The target is a nuclear transport factor 2 family protein from Mesorhizobium sp.

Target sequence: MEAQVRKLFERYEQQLAGDADMDEVASAYACAFIAASPAGVMVGKNDDQLRQVMEQGYAHYRAIGMKEMRIRAVRVSPIDEHHCVAHVAWTSSYARKDRPDVTIDFDVHYLVQKLGGEPKIFGWVSGDEQEVLRKHGVV

Starting binder sequence: PGDIMERALKANHIANVAKDYLKKGKLDDAKRYIESLGLRALILRITRNFIKIMAKQNPDDEALQRLGPKLVRWLNRKVREAERREQ

Structure prediction before any mutation:
């Protein structure tokens, strides 16, 4: 399972390195998921409405200067035969008007399930990304 | 990473709470809820877009058809105000 989970995040990183295909990004996720952060808990479905909003959000994110996201490290903590936590350390790059680019490090801890097919993300725990972007003058 | 999906989820949650207020005829309560969150322009913009999509996909929802456009117009103003503050 660990090797397949590492490949999942390698493919996810490749999507986020350029012009992302939101259907491919969404394919890394289960049909439903739970997200938690210091801002609270949210639940969602991996449906067409969400994908439409993801496309609009991604385009806006690029417009404010996002260049790429890259993985620094992946650590896998097994739960059982079909489940793990993938601790992913990300670095994102942002262009700033009339200033050097800024890089921002942050971690996301993903809940991953693999039954008989490809592994899928069904939840995650993250920090307050918008606060981090605000602190670095990106937003 | 999760920030693309997470932002979409946050805006979806906010839009659904606002929609619940609209179904009760409580446009001003929807506005107060959104204001109370202190949202930056990006999340306000995505929230507005969810409400527009919800209205398009639910043409038979009387409250959303009547009050949704009013909330979208108000959100357009809030997005512009927030964008000015941030730039």
């Amino acid at each position: 399972m660990e090797a397949q989970v590492r490949k999942l995040f390698e493919r996810y990183e490749q999507q986020l390195a350029g012009d992302a295909d939101m259907d491919e990004v969404a394919s890394a996720y289960a049909c439903a998921f739970i997200a938690a952060s210091p801002a609270g808990v949210m639940v969602g479905k991996n449906d067409d409405q969400l994908r439409q909003v993801m496309e609009q959000g991604y385009a806006h994110y690029r417009a404010i200067g996002m260049k790429e996201m890259r993985i620094r490290a992946v650590r896998v903590s097994p739960i059982d035969e079909h489940h793990c936590v993938a601790h992913v350390a990300w670095t994102s790059s942002y262009a700033r008007k009339d200033r050097p680019d800024v890089t921002i490090d942050f971690d996301v801890h993903y809940l991953v399930q693999k039954l008989g097919g490809e592994p899928k993300i069904f939840g995650w725990v993250s920090g307050d990304e918008q606060e981090v972007l605000r602190k670095h003058g990106v937003v | 990473p999760g920030d693309i999906m997470e932002r979409a989820l946050k805006a979806n949650h906010i839009a659904n709470v606002a929609k619940d207020y609209l179904k009760k005829g409580k446009l001003d309560d929807a506005k107060r809820y959104i204001e109370s969150l202190g949202l930056r322009a990006l999340i306000l913009r995505i929230t507005r877009n969810f409400i527009k999509i919800m209205a398009k996909q639910n043409p038979d929802d009387e409250a959303l058809q009547r009050l949704g456009p009013k909330l979208v117009r108000w959100l357009n103003r809030k997005v512009r105000e927030a964008e000015r503050r941030e730039q």

Every structure and every change in binding described here is a prediction, not a measurement.

Does P1->L/G2->K make the binder bind the target better? No, it is predicted to bind worse. The substitutions put a leucine at the binder's N-terminus and a long, charged side chain at the start of helix 1. Neither this variant nor the starting design can be placed reliably on the target, so contacts offer no explanation. The starting design remains the running best.

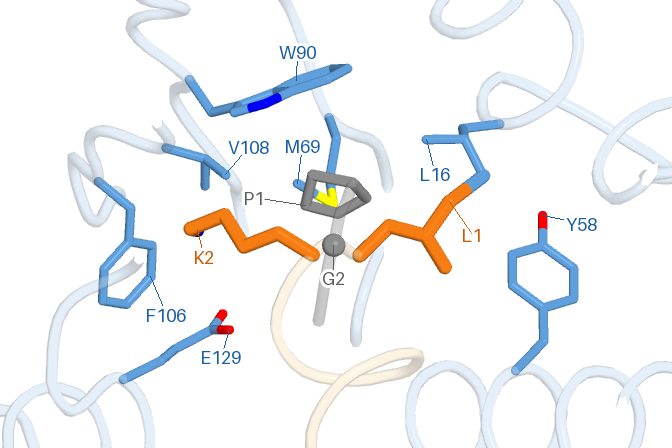
P1->L/G2->K near target M69, W90, F106 and V108, with old side chains in gray, new ones in orange and target residues in blue. Here and below, any dashes link polar atoms that lie close in one sampled model; the text goes by what most predictions agree on, which may be fewer bonds.

If the I4->R variant were made, would it lose grip on the target? Yes, its predicted grip loosens. A hydrophobic residue in binder helix 1 becomes charged, but the binding mode is still too uncertain to show why that hurts. The substitution is dropped.

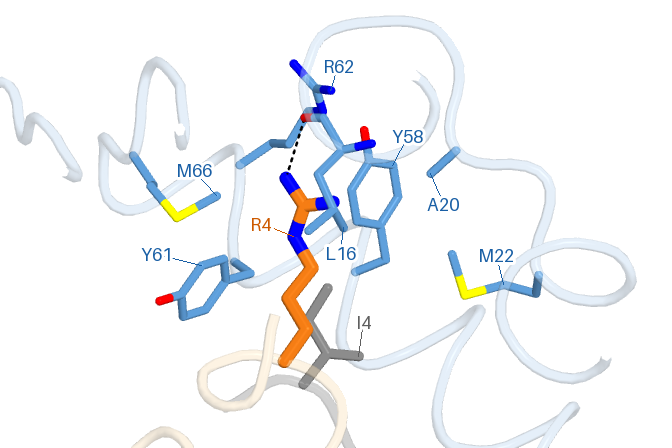
I4->R near target L16, M22, Y58 and Y61.

What's the verdict on G2->I/I4->Q? Unfavourable, with weaker predicted binding. Binder helix 1 gains bulk at position 2 and polarity at position 4. Again there are no dependable contacts to read, and neither substitution is kept.

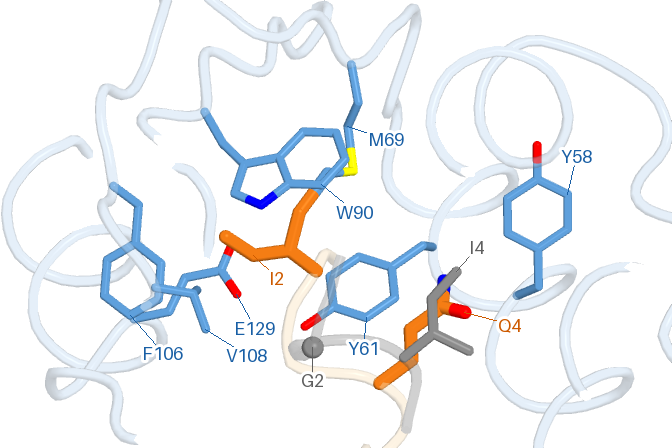
G2->I/I4->Q near target Y61, W90, F106 and V108.

Can the E6->D variant out-bind the running best? No, it roughly ties in the prediction. The shorter acid in binder helix 1 forms a hydrogen bond to target W124, whereas the glutamate had no reliable placement. That brings no clear gain, so E6 stays.

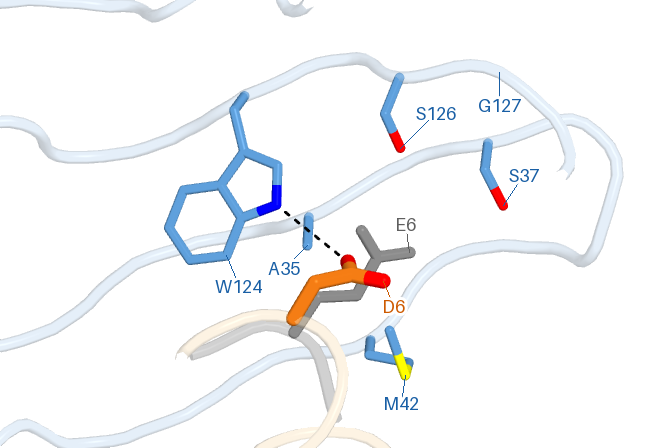
E6->D near target S37, W124 and S126.

Verdict on R40->L/Q65->N? Beneficial for predicted binding. The binder now has a defined pose, in which its loop residue L40 rests against target Q130, R134 and V139 and makes a backbone hydrogen bond to Q130. Binder N65, in helix 4, makes no lasting contact. Leucine may suit this patch better than an arginine that could repel target R134, but neither substitution is tested alone. Both are carried into the new running best.

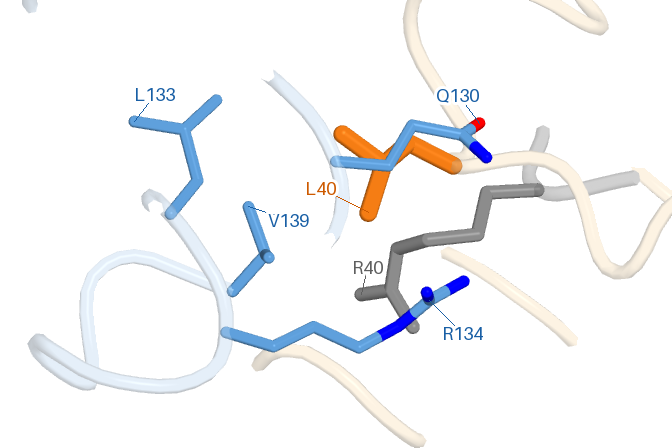
R40->L near target Q130, L133, R134 and V139.

Does L42->Y make the binder bind better? No, predicted binding goes down. In binder helix 3, L42 nestles against target H60, Y61 and I64. Tyrosine keeps Y61 and adds a hydrogen bond to target E129, but gives up H60 and I64. Binder M5 picks up target A26, while binder A8 and N49 lose target V53 and Q56, respectively. The larger ring probably disturbs the fit by more than its hydrogen bond repays, and L42 is retained.

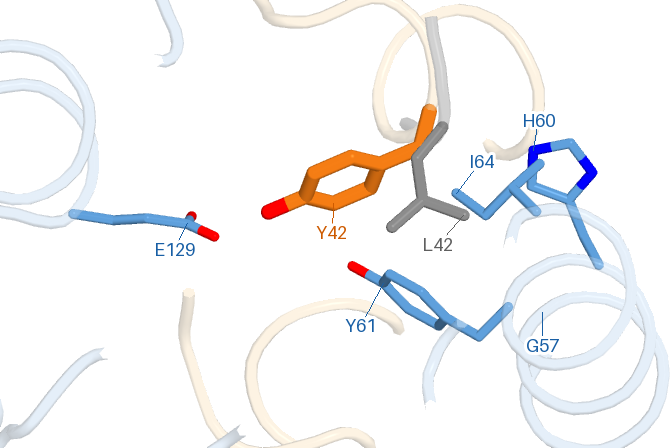
L42->Y near target H60, Y61, I64 and E129.

If the E6->R variant were made, would it lose grip? No, its predicted grip tightens greatly. Binder E6 donates no side-chain hydrogen bonds, though it does bond with target S126. Arginine instead lies along target A35, A36, A39, G40 and M42, a strand and loop region, and hydrogen-bonds to S37. Its long stem and flat guanidinium group plausibly suit a surface made mostly of small residues.

The pose shifts as well. Binder G2 gains a backbone hydrogen bond to target W124, and binder D3 bonds to target S37, though it also comes close to the similarly charged target D128. Binder P1 leaves target F106, and binder I4 leaves target M22 and M54. This variant becomes the running best.

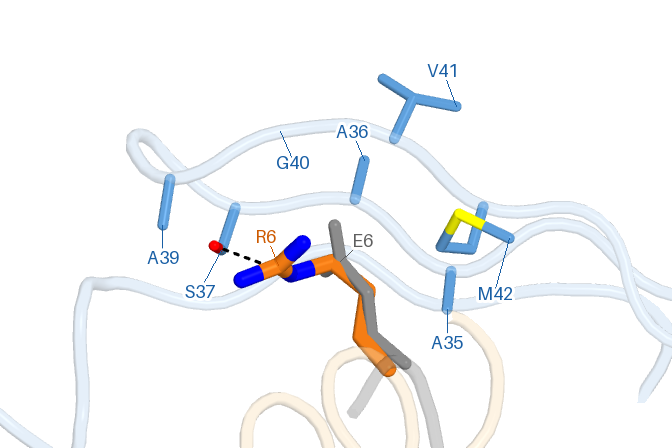
E6->R near target A35, A36, S37, A39, G40 and M42, with the earlier binder overlaid on the variant's pose.

What's the verdict on K10->R? Neutral, with predicted binding about the same. Either long, basic side chain in binder helix 1 leans on target M42, which suggests that they do a similar job. Binder L9 loses its own contact with M42, at little apparent cost. K10 stays.

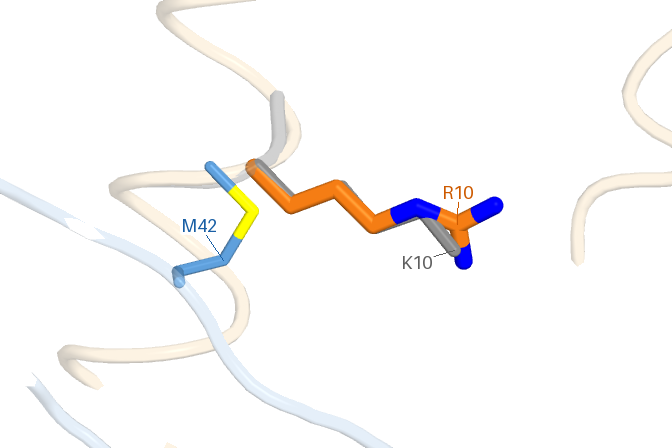
K10->R beside target M42.

Can the R6->N/I46->V variant out-bind the running best? No, it is predicted to fall short. Binder N6 hydrogen-bonds to target W124 and the backbone of A35 and G40, and touches A35, A36 and S37, but it lacks the arginine's contacts with A39 and M42. In binder helix 3, V46 meets target Q56 just as isoleucine does.

Binder P1 and D3 gain contacts, but binder M5 loses target Y29 and F33, and binder L9 loses target G44. The extra hydrogen bonds seem not to make up for the lost packing, though the two substitutions cannot be judged separately. Neither is kept.

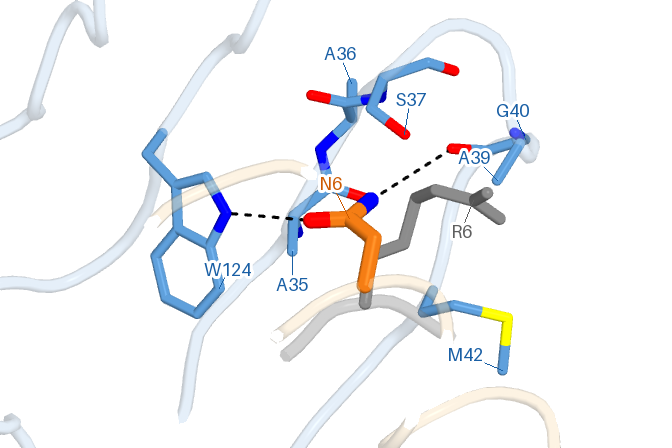
R6->N near target A35, S37, G40, M42 and W124.

Verdict on I4->M/R6->P? Strongly detrimental in the prediction. The binder adopts another pose. Its position 4 trades target G57, H60 and Y61 for Y58, and its P6 touches only target W124 instead of the stretch that arginine covers. Proline also lacks the backbone NH that helps hold a helix together, so it may distort helix 1, although the methionine could share the blame. Both are discarded.

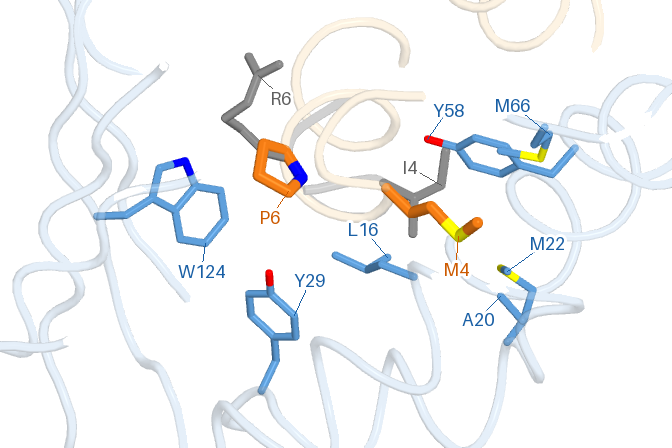
I4->M/R6->P near target Y58 and W124, with the earlier binder overlaid on the variant's pose.

Does G2->V make the binder bind better? No, it is predicted to bind far worse. Binder G2 makes a backbone hydrogen bond to target W124. Valine replaces that bond with nonpolar contacts to target V108, Y110 and W124. Meanwhile binder P1 loses target W90, and binder D3 loses its bond to the backbone of target E129. A side chain here probably pushes the tip of helix 1 out of position, so glycine stays.

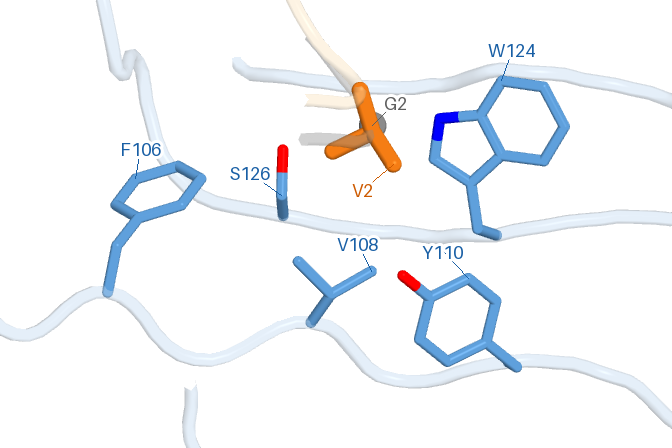
G2->V near target V108, Y110 and W124.

If the A82->V variant were made, would it lose grip? No, its predicted grip stays about the same. This position lies in binder helix 4, and neither residue makes a persistent contact with the target, which fits the lack of effect. The running best is unchanged.

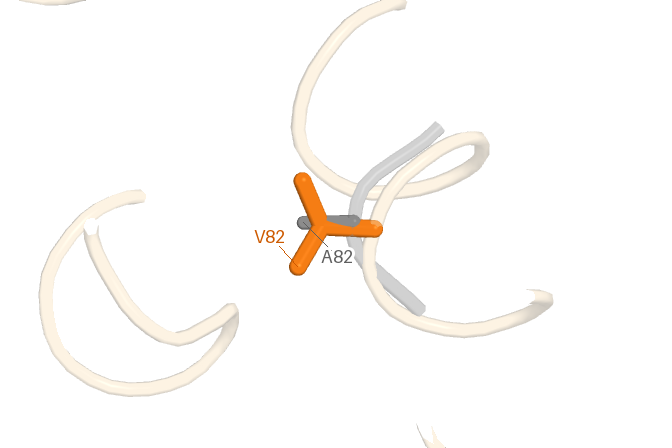
A82->V, with no target residue close enough to be drawn.

What's the verdict on R6->K? Very unfavourable, with much weaker predicted binding. The binder settles into a different pose, where its lysine touches only target W124, having lost the hydrogen bond to S37 and the neighbouring contacts. Both residues are long and positive, so charge alone cannot explain the preference. Arginine's flat, hydrogen-bonding head is the likelier reason, and R6 is retained.

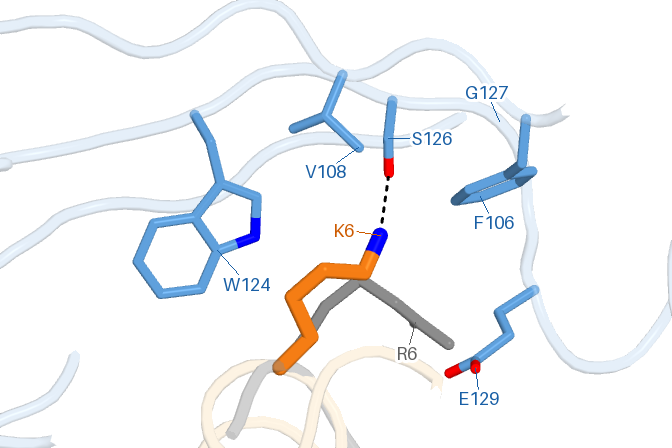
R6->K near target W124, S126 and E129, with the earlier binder overlaid on the variant's pose.

Can the P1->I/G2->H variant out-bind the running best? No, it falls far short in the prediction. Binder I1 keeps target Y61, exchanges W90 for M69, and makes backbone hydrogen bonds to Y61 and E129. Binder H2 preserves the backbone bond to target W124, adds another to E129, hydrogen-bonds to Y12 and Y110, and presses against V108 and the aromatic rings around it.

Further along helix 1, however, binder M5 and L9 both lose target F33, and binder N16 loses its bond to target Q49. A bulkier tip may lever the rest of the helix away, though neither substitution is isolated. Both are dropped.

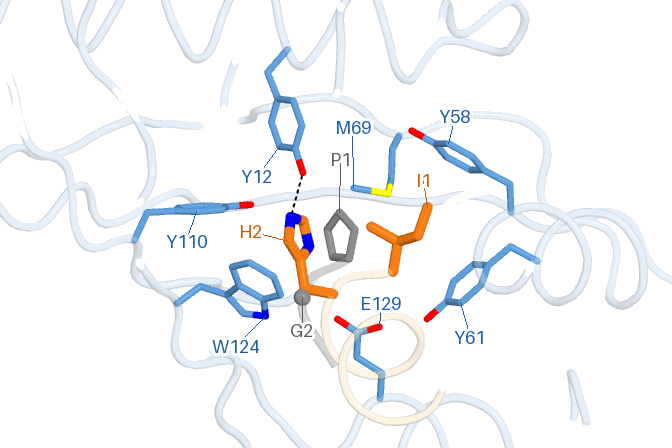
P1->I/G2->H near target Y12, Y61, M69, Y110 and W124.

Verdict on P1->K/I46->V? Highly detrimental to predicted binding. In a different pose, binder position 1 leaves the aromatic target residues Y61 and W90 for L16, Y58 and a hydrogen bond to the backbone of G18. Binder position 46 moves from target Q56 to V53. A flexible, charged lysine may fit the aromatic site less well than proline's compact ring, but I46->V is never tested alone and may contribute. Neither is carried forward.

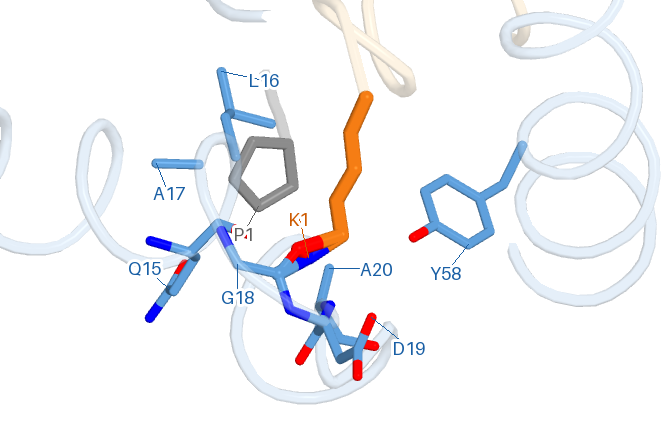
P1->K near target L16, G18 and Y58, with the earlier binder overlaid on the variant's pose.

Does G2->F make the binder bind better? No, predicted binding drops sharply. The new ring reaches target M69, W90, F106 and V108, and the residue's backbone bonds to target E129 instead of W124. Binder R7 also gains target Q130. As with valine, though, binder P1 loses target W90 and binder D3 loses the backbone of target E129. Filling this hydrophobic space from position 2 seems to displace the neighbours, and G2 is kept.

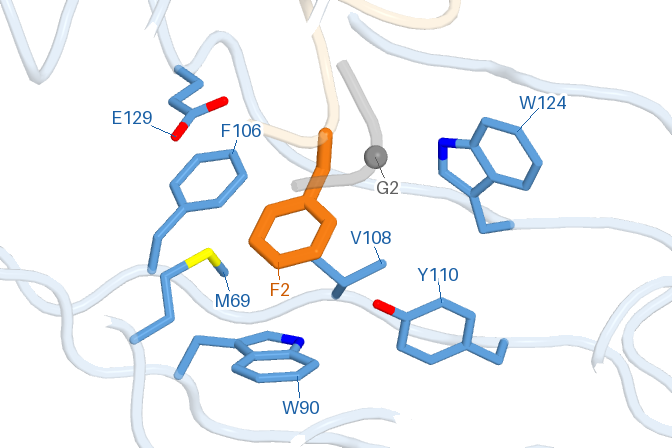
G2->F near target M69, W90, F106, V108 and W124.

If the D3->N variant were made, would it lose grip? Yes, its predicted grip loosens drastically. Binder D3 sits against target E129 and hydrogen-bonds to its backbone and to target S37. Asparagine removes the like-charge pairing with target D128, yet the binder can no longer be placed reliably. The carboxylate's ability to accept hydrogen bonds probably outweighs that repulsion, and D3 stays.

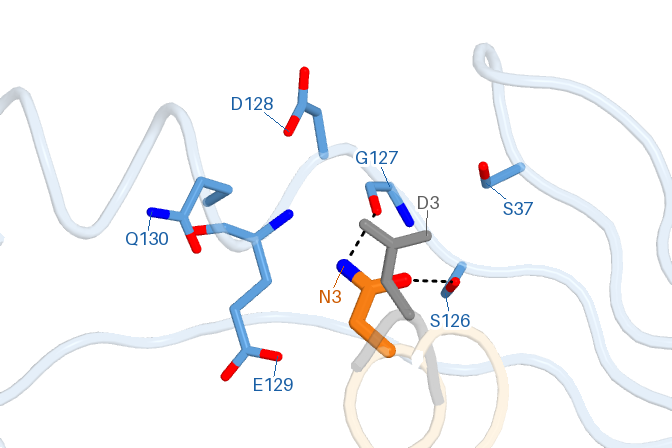
D3->N near target S37, D128 and E129.

The best design overall carries E6->R/R40->L/Q65->N. It is predicted to bind far better than the starting design, and its interface is modelled with confidence.

Final binder sequence: PGDIMRRALKANHIANVAKDYLKKGKLDDAKRYIESLGLLALILRITRNFIKIMAKQNPDDEALNRLGPKLVRWLNRKVREAERREQ

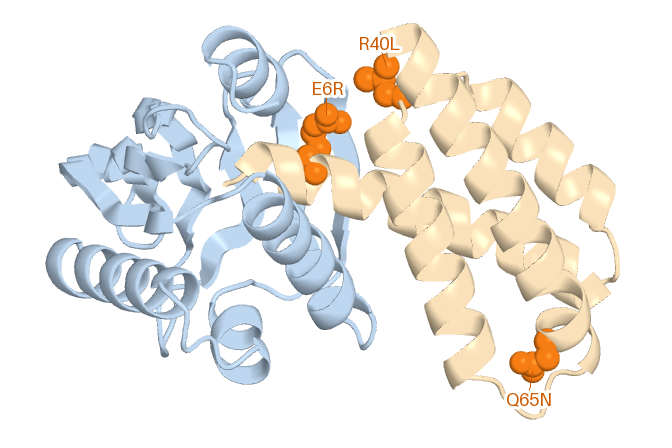
The whole final complex, with the target in pale blue, the binder in pale orange and the side chains that differ from the start as orange spheres.

The predictions favour a binder that seats the tip of helix 1 closely in this target. That means a compact proline at position 1 against target Y61 and W90, a glycine at 2 whose backbone bonds to target W124, and an aspartate at 3 bonding to target S37 and E129. Position 6 favours arginine specifically, lying across the target surface around S37.

Hydrophobic residues support these anchors in the model: binder I4 meets target G57, H60 and Y61, binder M5 meets target Y29, F33, M54 and W124, and binder A8 and L9 meet target V53. Polar contacts come from binder R7, which forms a salt bridge with target D128, and binder N12 and N16, which bond to target Q49. Position 10 accepts lysine or arginine. In helix 3, binder L42 touches target H60, while binder I46, N49, F50 and I53 cover the target helix around Q52, V53 and Q56. Several of these supporting positions are never varied, and binder L40 and N65 make no steady contact in the final pose.

The predictions argue against adding bulk at binder position 2, neutralising D3, replacing R6 even with lysine, or putting tyrosine at 42. Tested replacements of P1 and I4 also fare poorly, though mostly alongside other substitutions. New contacts at one residue tend not to pay off when its neighbours lose theirs.